Variants of an antibody Fv against GemA

Our target was the regulatory protein GemA from Paracoccaceae: MSTVRAIYAGLRAVGIADEGDRRDLYERVTGKRSLRLMTSNEQEGVVQELRRLGFRPTAGQRPRAERADVRYLHVLWRLLSDAGETRQPGRSGLNAFIRARFGASWGAEPIDVDGLREPAQINAVTRALKDWCRRAGIPHDHGRD

We began with this Fv, its heavy chain (HC) and light chain (LC) each numbered sequentially: VH: QVQLQESGPGLVKPSETLSLTCTVSGFSDKSTSWHWVRQAPGKGLEWLGVIRRNGSTHYNTPFTSRLTISVDTSKNQFSLKLSSVTAADTAVYYCARLRGGVFDHWGQGTLVTVSS VL: EIVLTQSPDFQSVTPKEKVTITCRASQSVLYDLHWYQQKPDQSPKLLIKHASTLQSGIPSRFSGSGSGTDFTLTINSLEAEDAATYYCQQSYYGPKTFGQGTKLEIK

Structure prediction before any mutation:
């Protein structure tokens, strides 16, 4: 993966979608607001900063969540995203939703859905996503008859 | 890049079926859904329903018995049929794309008048 | 079902003044509240998404704020071209719902 591709992947992974926010990150790390103006070393610095913020640039697919209840959260998020409902698809979008909906009450930072272990937290997210699907008229039960 | 255009008859008689088609240019985005919204003269926007890429639909409650939304992927079109129309169904009808939670692209709208 | 109530319904305003339009949701929609501008005989145009994010190509005099149930659209120096009807719309609940609209006219 090229360094520029790694930067774009890292920005998506940590949820920095706004162009202004991206340029602010570049400037904080390198003193430059444009990737085009950066040296190879400066681009590597941006990748390292994105890794510090939680970017894990692994080859291939990210491992599926081990817990069935956490995997179901990803299923619900995908259903909503495929319908155009969510701000951003994928794990980064789900994490951003959880932070927006629950972050103040839970206090944890960074919130990673694949690290959830408390049944009350998992159930709260499940209910919020199911309620969203129901309100949007999106079938969300695999056993639906 | 995405462009939407409504087409269909501008005049429909009471009790008949209103039928409109939305033609989509650039139809390739997986994380979208396709909606119908209408606006009666001098009134606000009213959401009618949605069709998704997989063919599933959801209709606003007052319209569930009269509304059908369908898609023809070979023509990049989706359609609206509203049966048993009355003068209350006179409105400008818009098709729109929902992506990221927002209606980011709208057709030009087409006025349909229900009159004998 | 979520009702969005805008205020005011109508406002006649002087150019270069600051204009504030509010939208109240009957239940929390988090940050999933969006603003549209509609001029006569035109389709709606997206201005603000997710409460406060300015859509590309929209002048910076437009801004949005709020979360939960109370949201505000602000035009910081009204221009004549801003005479239009403004709608809020929520995307957290289905069916999608719009506010009743706020019409701005220039004095």
């Amino acid at each position: 993966m090229s360094t520029v591709r790694a930067i774009y992947a890292g920005l998506r992974a940590v949820g920095i979608a706004d162009e202004g926010d991206r340029r602010d990150l570049y400037e904080r790390v390198t003193g430059k607001r444009s990737l085009r103006l950066m040296t190879s070393n400066e681009q590597e610095g941006v990748v390292q900063e994105l890794r510090r913020l939680g970017f894990r640039p692994t080859a291939g697919q990210r491992p599926r969540a081990e817990r069935a209840d956490v995997r179901y959260l990803h299923v619900l998020w995908r259903l909503l995203s495929d319908a155009g409902e969510t701000r951003q698809p994928g794990r980064s979008g789900l994490n951003a939703f959880i932070r927006a909906r629950f972050g103040a009450s839970w206090g944890a930072e960074p919130i990673d859905v694949d690290g959830l272990r408390e049944p009350a937290q998992i159930n709260a997210v499940t209910r919020a996503l199911k309620d969203w699907c129901r309100r949007a008229g999106i079938p969300h039960d695999h056993g639906r008859d | 890049q995405v462009q939407l255009q409504e087409s269909g008859p501008g005049l429909v008689k009471p009790s008949e079926t209103l039928s409109l088609t939305c033609t989509v240019s650039g139809f390739s985005d997986k994380s979208t859904s396709w909606h119908w919204v209408r606006q009666a003269p001098g009134k606000g926007l009213e959401w009618l329903g949605v069709i998704r890429r997989n063919g599933s639909t959801h209709y606003n409650t007052p319209f569930t018995s009269r509304l059908t939304i369908s898609v023809d992927t070979s023509k990049n079109q989706f359609s609206l049929k509203l049966s048993s129309v009355t003068a209350a169904d006179t409105a400008v009808y818009y098709c729109a794309r929902l992506r990221g939670g927002v209606f980011d692209h709208w057709g030009q709208g087409t006025l349909v008048t229900v009159s004998s | 079902e979520i009702v969005l109530t805008q205020s005011p319904d109508f406002q006649s305003v002087t150019p270069k003044e600051k204009v504030t339009i509010t939208c109240r949701a009957s239940q929390s929609v988090l940050y999933d509240l969006h603003w549209y501008q509609q001029k006569p005989d035109q389709s709606p145009k997206l201005l603000i998404k997710h409460a406060s994010t300015l859509q590309s190509g929209i002048p910076s005099r437009f801004s949005g704020s709020g979360s939960g149930t109370d949201f505000t659209l602000t035009i910081n120096s009204l221009e004549a071209e801003d005479a239009a009807t403004y709608y809020c719309q929520q995307s957290y609940y289905g069916p999608k719902t719009f506010g009743q609209g706020t019409k701005l006219e220039i004095k």

All the structures and binding effects here came from prediction, not measurement.

The first candidate, G to Y at HC position 101, likely made a far looser binder than its parent, the starting design. In CDR-H3, the glycine had formed a backbone hydrogen bond with target G84. With tyrosine, no reliable pose emerged, perhaps because so close an approach left no room for a ring.

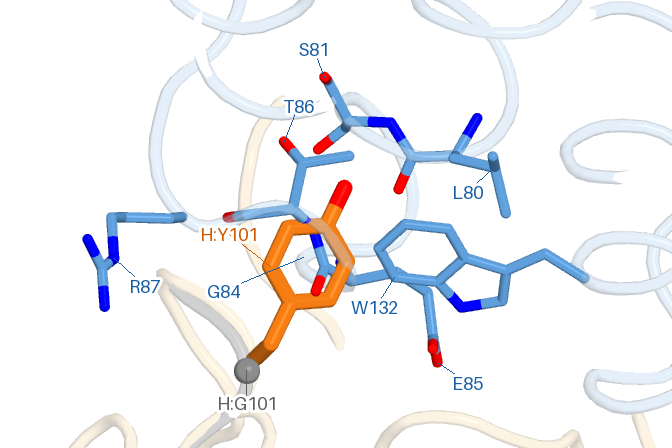
G to Y at HC position 101, overlaid on the parent's pose near target G84, with old side chains gray, new ones orange and target residues blue. Only one of the repeated predictions is pictured each time, with dashes for its possible hydrogen bonds; the text counts only contacts that most of the models share.

Next came G to Y at LC position 94 with K to E at LC position 96. The predicted call was sharply reduced binding. In CDR-L3, LC G94 had grazed target R135 and A136, while LC K96 formed a salt bridge with target E85. The candidate could not be placed convincingly. Setting acid against acid was a plausible cause, but so was the added bulk.

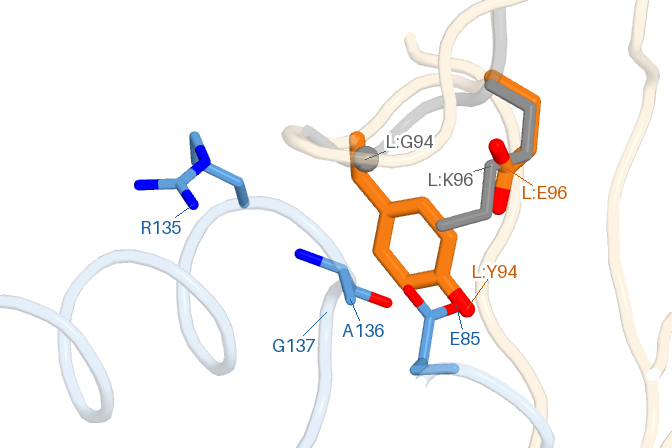
G to Y at LC position 94 and K to E at LC position 96, overlaid on the parent's pose near target E85 and R135.

Given S to T at HC position 33 and Y to E at LC position 93, the Fv was expected to bind far worse. The CDR-H1 serine had rested on target A83 and hydrogen-bonded to its backbone, and the CDR-L3 tyrosine had lain against target R135. The new pose was uncertain, and neither change could be blamed alone.

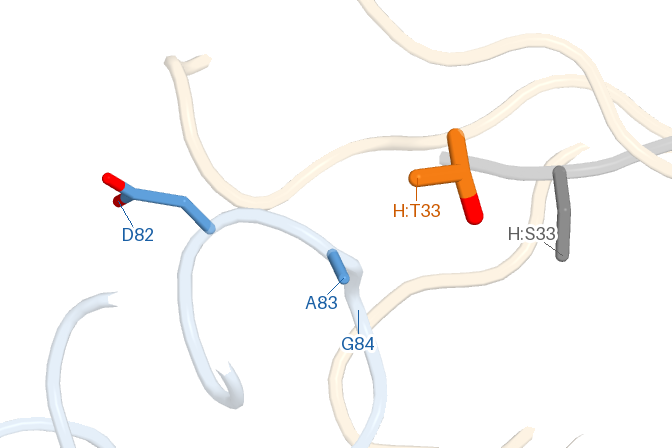
S to T at HC position 33, beside target A83.

Changing Y to D at LC position 93 likely left binding neither tighter nor looser. Aspartate kept the packing against target R135 and added a salt bridge, but LC Y92 lost its backbone hydrogen bond to target W132. Gain and loss may have cancelled, and the parent stayed.

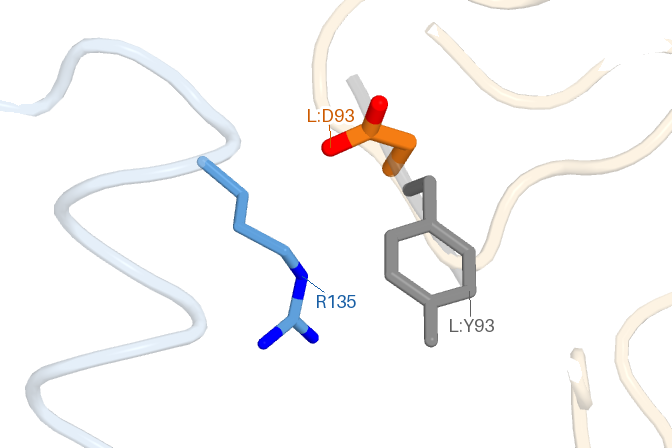
Y to D at LC position 93, beside target R135, with the parent overlaid on the new pose.

For Y to E at LC position 92, the prediction was reduced binding. This tyrosine had leaned on target F97 while its backbone bonded to target W132. Glutamate gave no dependable pose, possibly because a charge was a poor partner for that aromatic patch.

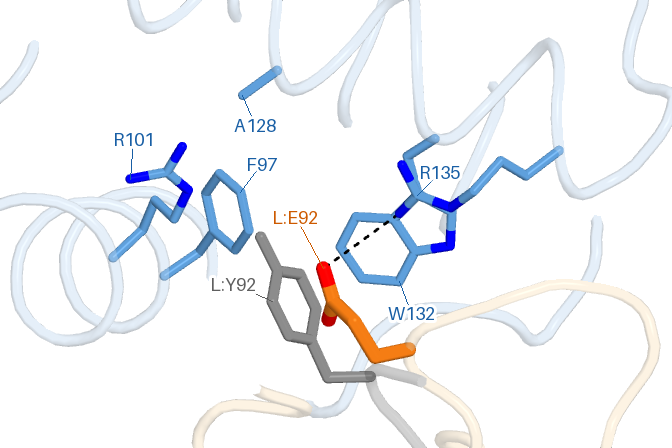
Y to E at LC position 92, near target F97 and W132.

With S to Y at HC position 31, the Fv was expected to bind better. The CDR-H1 serine had only brushed target S81, D82 and G84, whereas tyrosine packed against target S81 and P89. Aromatic rings stack well on proline, which could explain the gain. Elsewhere, LC Y92 gained a hydrogen bond to target R101, and HC L98 lost its packing on target G84. This candidate became the parent.

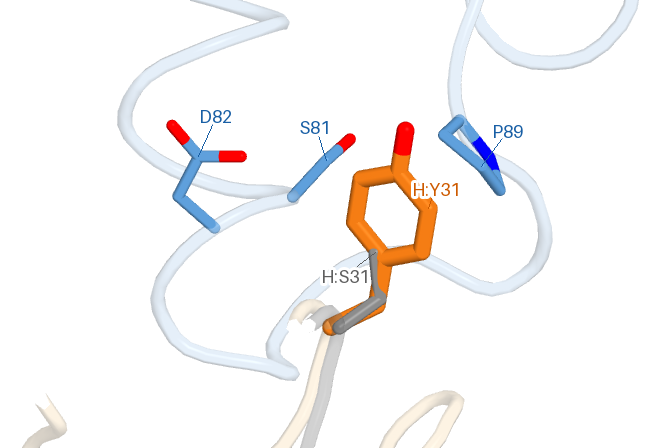
S to Y at HC position 31, near target S81 and P89.

Y to L at HC position 31, together with H to D at LC position 50, likely made a much looser binder. The pair removed the ring on target S81 and P89 and the CDR-L2 histidine lying against target R87. No trustworthy pose remained, and either loss could have mattered.

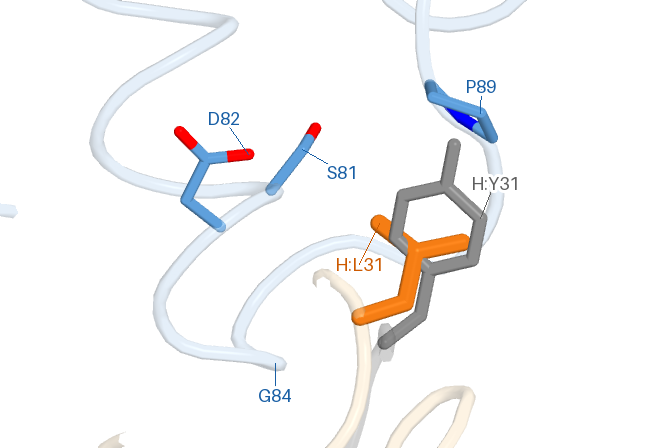
Y to L at HC position 31, near target S81 and P89.

Then came G to Q at HC position 100 with G to V at LC position 94, and the predicted call was weaker binding. In CDR-H3, glutamine traded glycine's backbone bond with target G84 for packing and a hydrogen bond at target R87. Valine settled against target R135 and A136. However, HC R52 lost contacts with target G137 and I138, and LC Y92 its bond to target W132, suggesting that the added bulk disturbed neighbouring contacts.

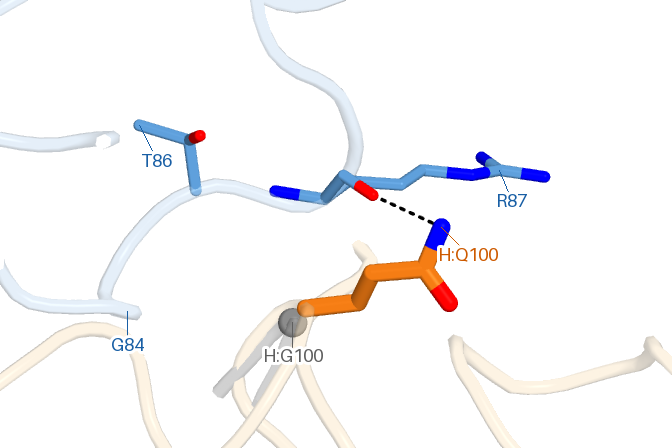
G to Q at HC position 100, near target G84 and R87.

Given T to L at HC position 32, the Fv was expected to bind worse. Both residues merely skimmed the target around D82, so the effect was probably indirect. Despite gains elsewhere, HC H58 lost its hold on target R135 and A136, and LC L30 came away from target F97.

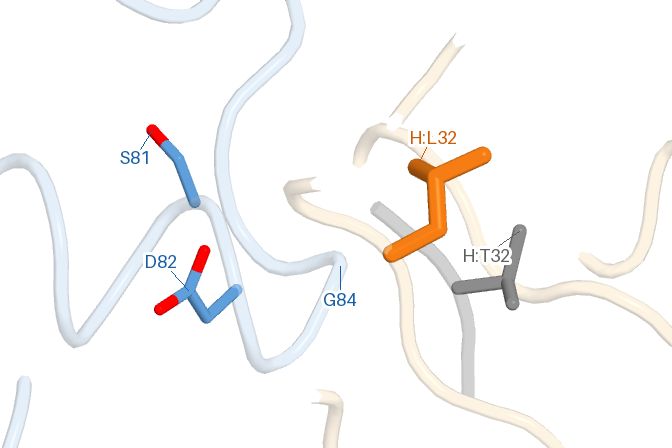
T to L at HC position 32, near target S81 and D82.

N to Y at HC position 54, with G to Q at HC position 100, likely made binding neither tighter nor looser. The CDR-H2 asparagine had lacked a steady partner, while tyrosine reached the target's own R52. Glutamine again exchanged target G84 for R87, and HC R52 again lost its bond to target G137. These trades seemed to balance, and the parent stayed.

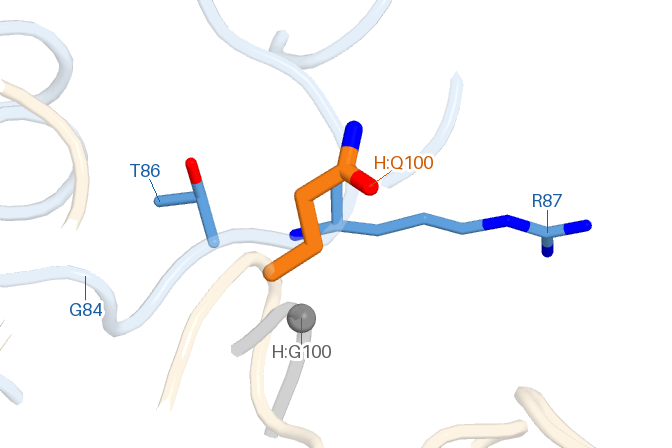
G to Q at HC position 100, near target G84, T86 and R87.

For Y to D at LC position 31 with K to R at LC position 96, the prediction was enhanced binding. The CDR-L1 tyrosine had packed against target R87 and A100. Aspartate instead formed a salt bridge with target R87, and neighbouring LC D32 joined it, while arginine preserved the bridge to target E85. HC S33 and HC L98 gained packing, though HC H58 and LC L30 lost contacts. Better charge pairing was a reasonable explanation, but neither change was tested alone. Both went into the new parent.

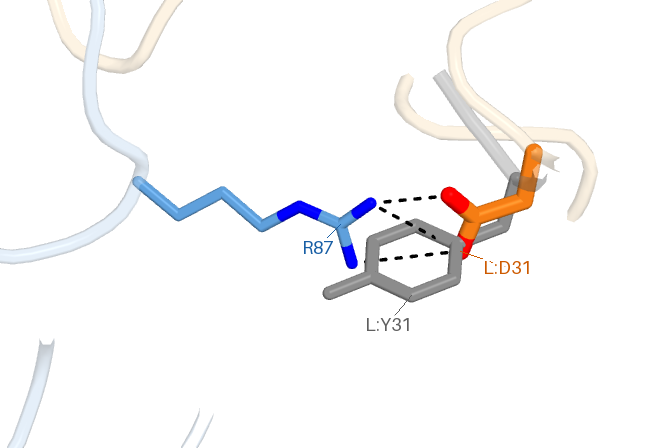
Y to D at LC position 31, beside target R87, with the previous parent overlaid on the new pose.

With Y to W at HC position 31 and G to R at LC position 94, the Fv was expected to bind far worse. Tryptophan kept the packing on target S81 and P89. Where glycine had hardly made contact, arginine bridged to target E85 and pressed against target R135 and A136, while HC H58 lost its packing on that alanine. Crowding was possible, but the contacts did not explain so large a drop.

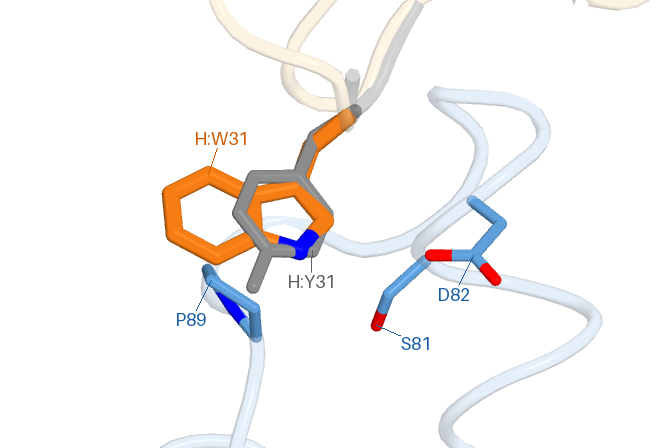
Y to W at HC position 31, near target S81 and P89.

L to Y at HC position 98 likely made a looser binder. Like leucine, this CDR-H3 tyrosine lay against target G84 and E85, but the pose shifted. LC R96 lost its salt bridge to target E85, and LC Y92 its backbone bond to target R135. New light-chain contacts apparently failed to compensate.

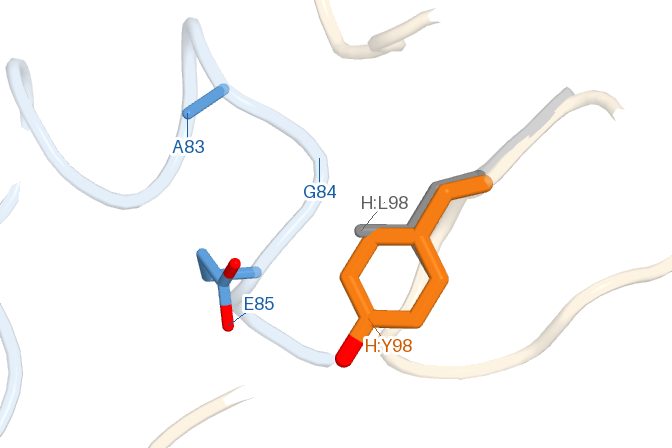
L to Y at HC position 98, near target G84 and E85.

Next was L to R at LC position 30, with no real effect on predicted binding. Leucine had scarcely reached target R101. Arginine packed against it but brought positive charges together, perhaps offsetting both that contact and a new backbone bond between LC G94 and target R135. The change was not kept.

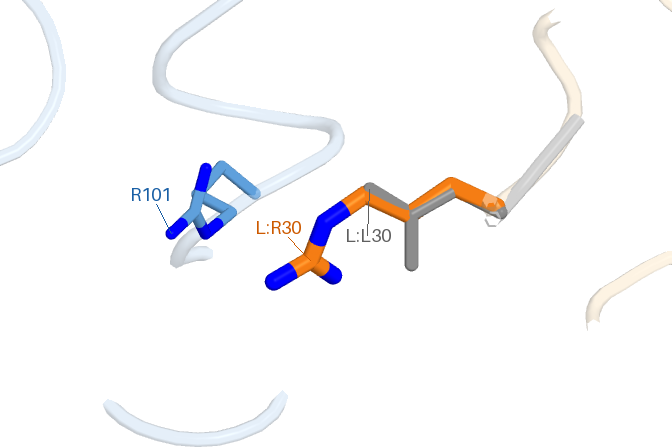
L to R at LC position 30, beside target R101, with the parent overlaid on the new pose.

Given D to F at LC position 32 and Y to L at LC position 92, the Fv was expected to bind far worse. Phenylalanine gave up the salt bridge to target R87 for packing on target F97 and W132. Leucine only grazed those rings, losing tyrosine's packing and backbone bond at target R135, and HC G100 lost its bond to target G84. Hydrophobic contact seemed a poor substitute for these polar links.

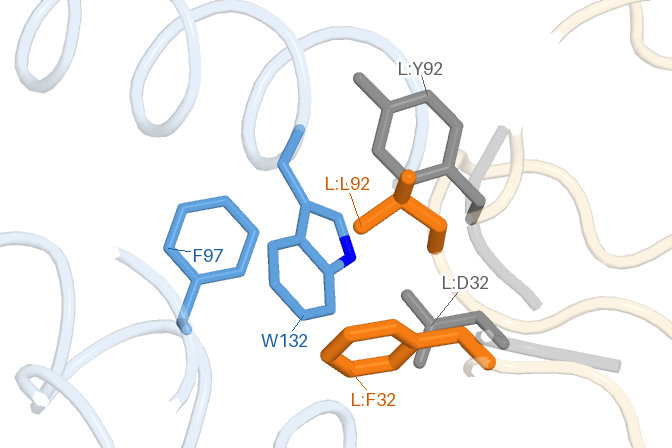
D to F at LC position 32 and Y to L at LC position 92, near target F97 and W132, with the parent overlaid on the new pose.

Y to N at LC position 93 likely left binding about the same. Asparagine gave up most of the contact with target R135, while LC G94 gained a backbone bond to it. As with aspartate earlier, the ring appeared dispensable. The parent stayed.

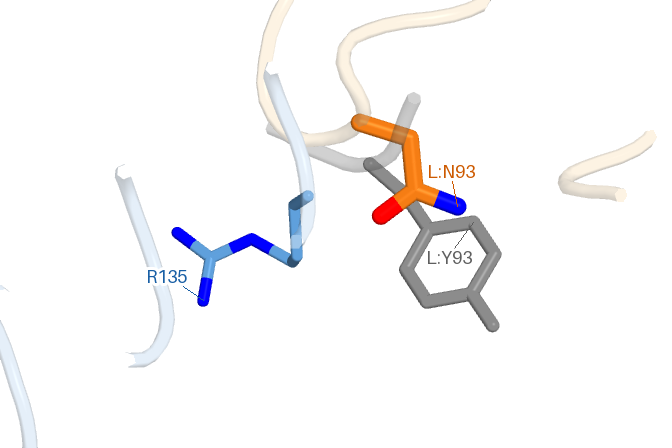
Y to N at LC position 93, beside target R135, with the parent overlaid on the new pose.

For L to Q at HC position 98 with G to Q at HC position 100, the predicted call was greatly reduced binding. Leucine had covered target G84 and E85, and glycine had bonded to that G84's backbone. No credible pose emerged. Losing leucine's packing may have mattered, since other candidates with HC Q100 suffered less, but this pair did not isolate it.

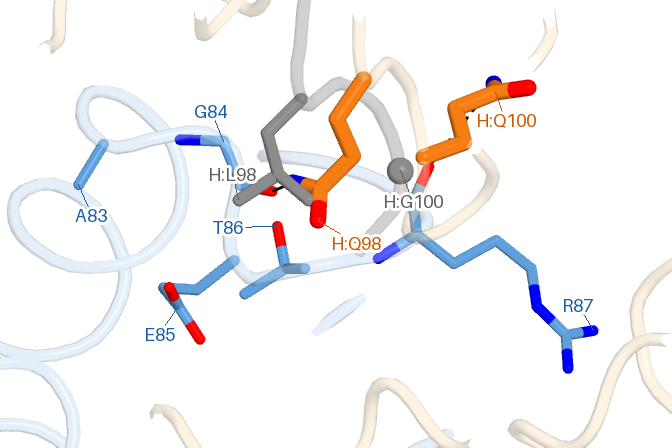
L to Q at HC position 98 and G to Q at HC position 100, near target G84, E85 and R87.

The best design overall carried S to Y at HC position 31, Y to D at LC position 31 and K to R at LC position 96, and was predicted to bind far better than the start: VH: QVQLQESGPGLVKPSETLSLTCTVSGFSDKYTSWHWVRQAPGKGLEWLGVIRRNGSTHYNTPFTSRLTISVDTSKNQFSLKLSSVTAADTAVYYCARLRGGVFDHWGQGTLVTVSS VL: EIVLTQSPDFQSVTPKEKVTITCRASQSVLDDLHWYQQKPDQSPKLLIKHASTLQSGIPSRFSGSGSGTDFTLTINSLEAEDAATYYCQQSYYGPRTFGQGTKLEIK

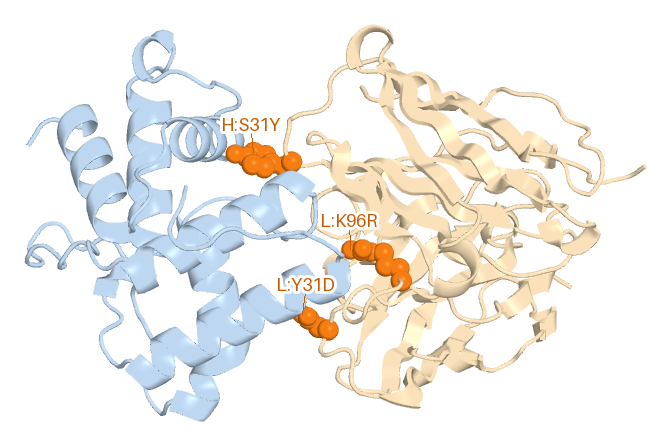
The final complex, with the target pale blue, the binder pale orange and side chains differing from the start as orange spheres.

So what did GemA want from a binder? The predictions favored a close fit around its G84 loop, with glycines at HC 100 and 101 for backbone hydrogen bonds and leucine at HC 98 for packing. They favored tyrosine at HC 31 against target S81 and P89, and at LC 92 against target R135. They also favored complementary charges: acids at LC 31 and 32 for target R87, and a base at LC 96 for target E85. Around these, the best design kept HC S33 on target A83, HC R52 and HC H58 on target A136 and G137, and LC H50 on target R87.

LC 30 and LC 93 tolerated some variation. The predictions argued against a ring at HC 98 or 101, leucine at HC 32 and an acid at LC 92. Less certainly, because those changes came in pairs, they also discouraged bulk at LC 94, replacing the tyrosine at HC 31, and giving up the charge pairing with target E85 or R87.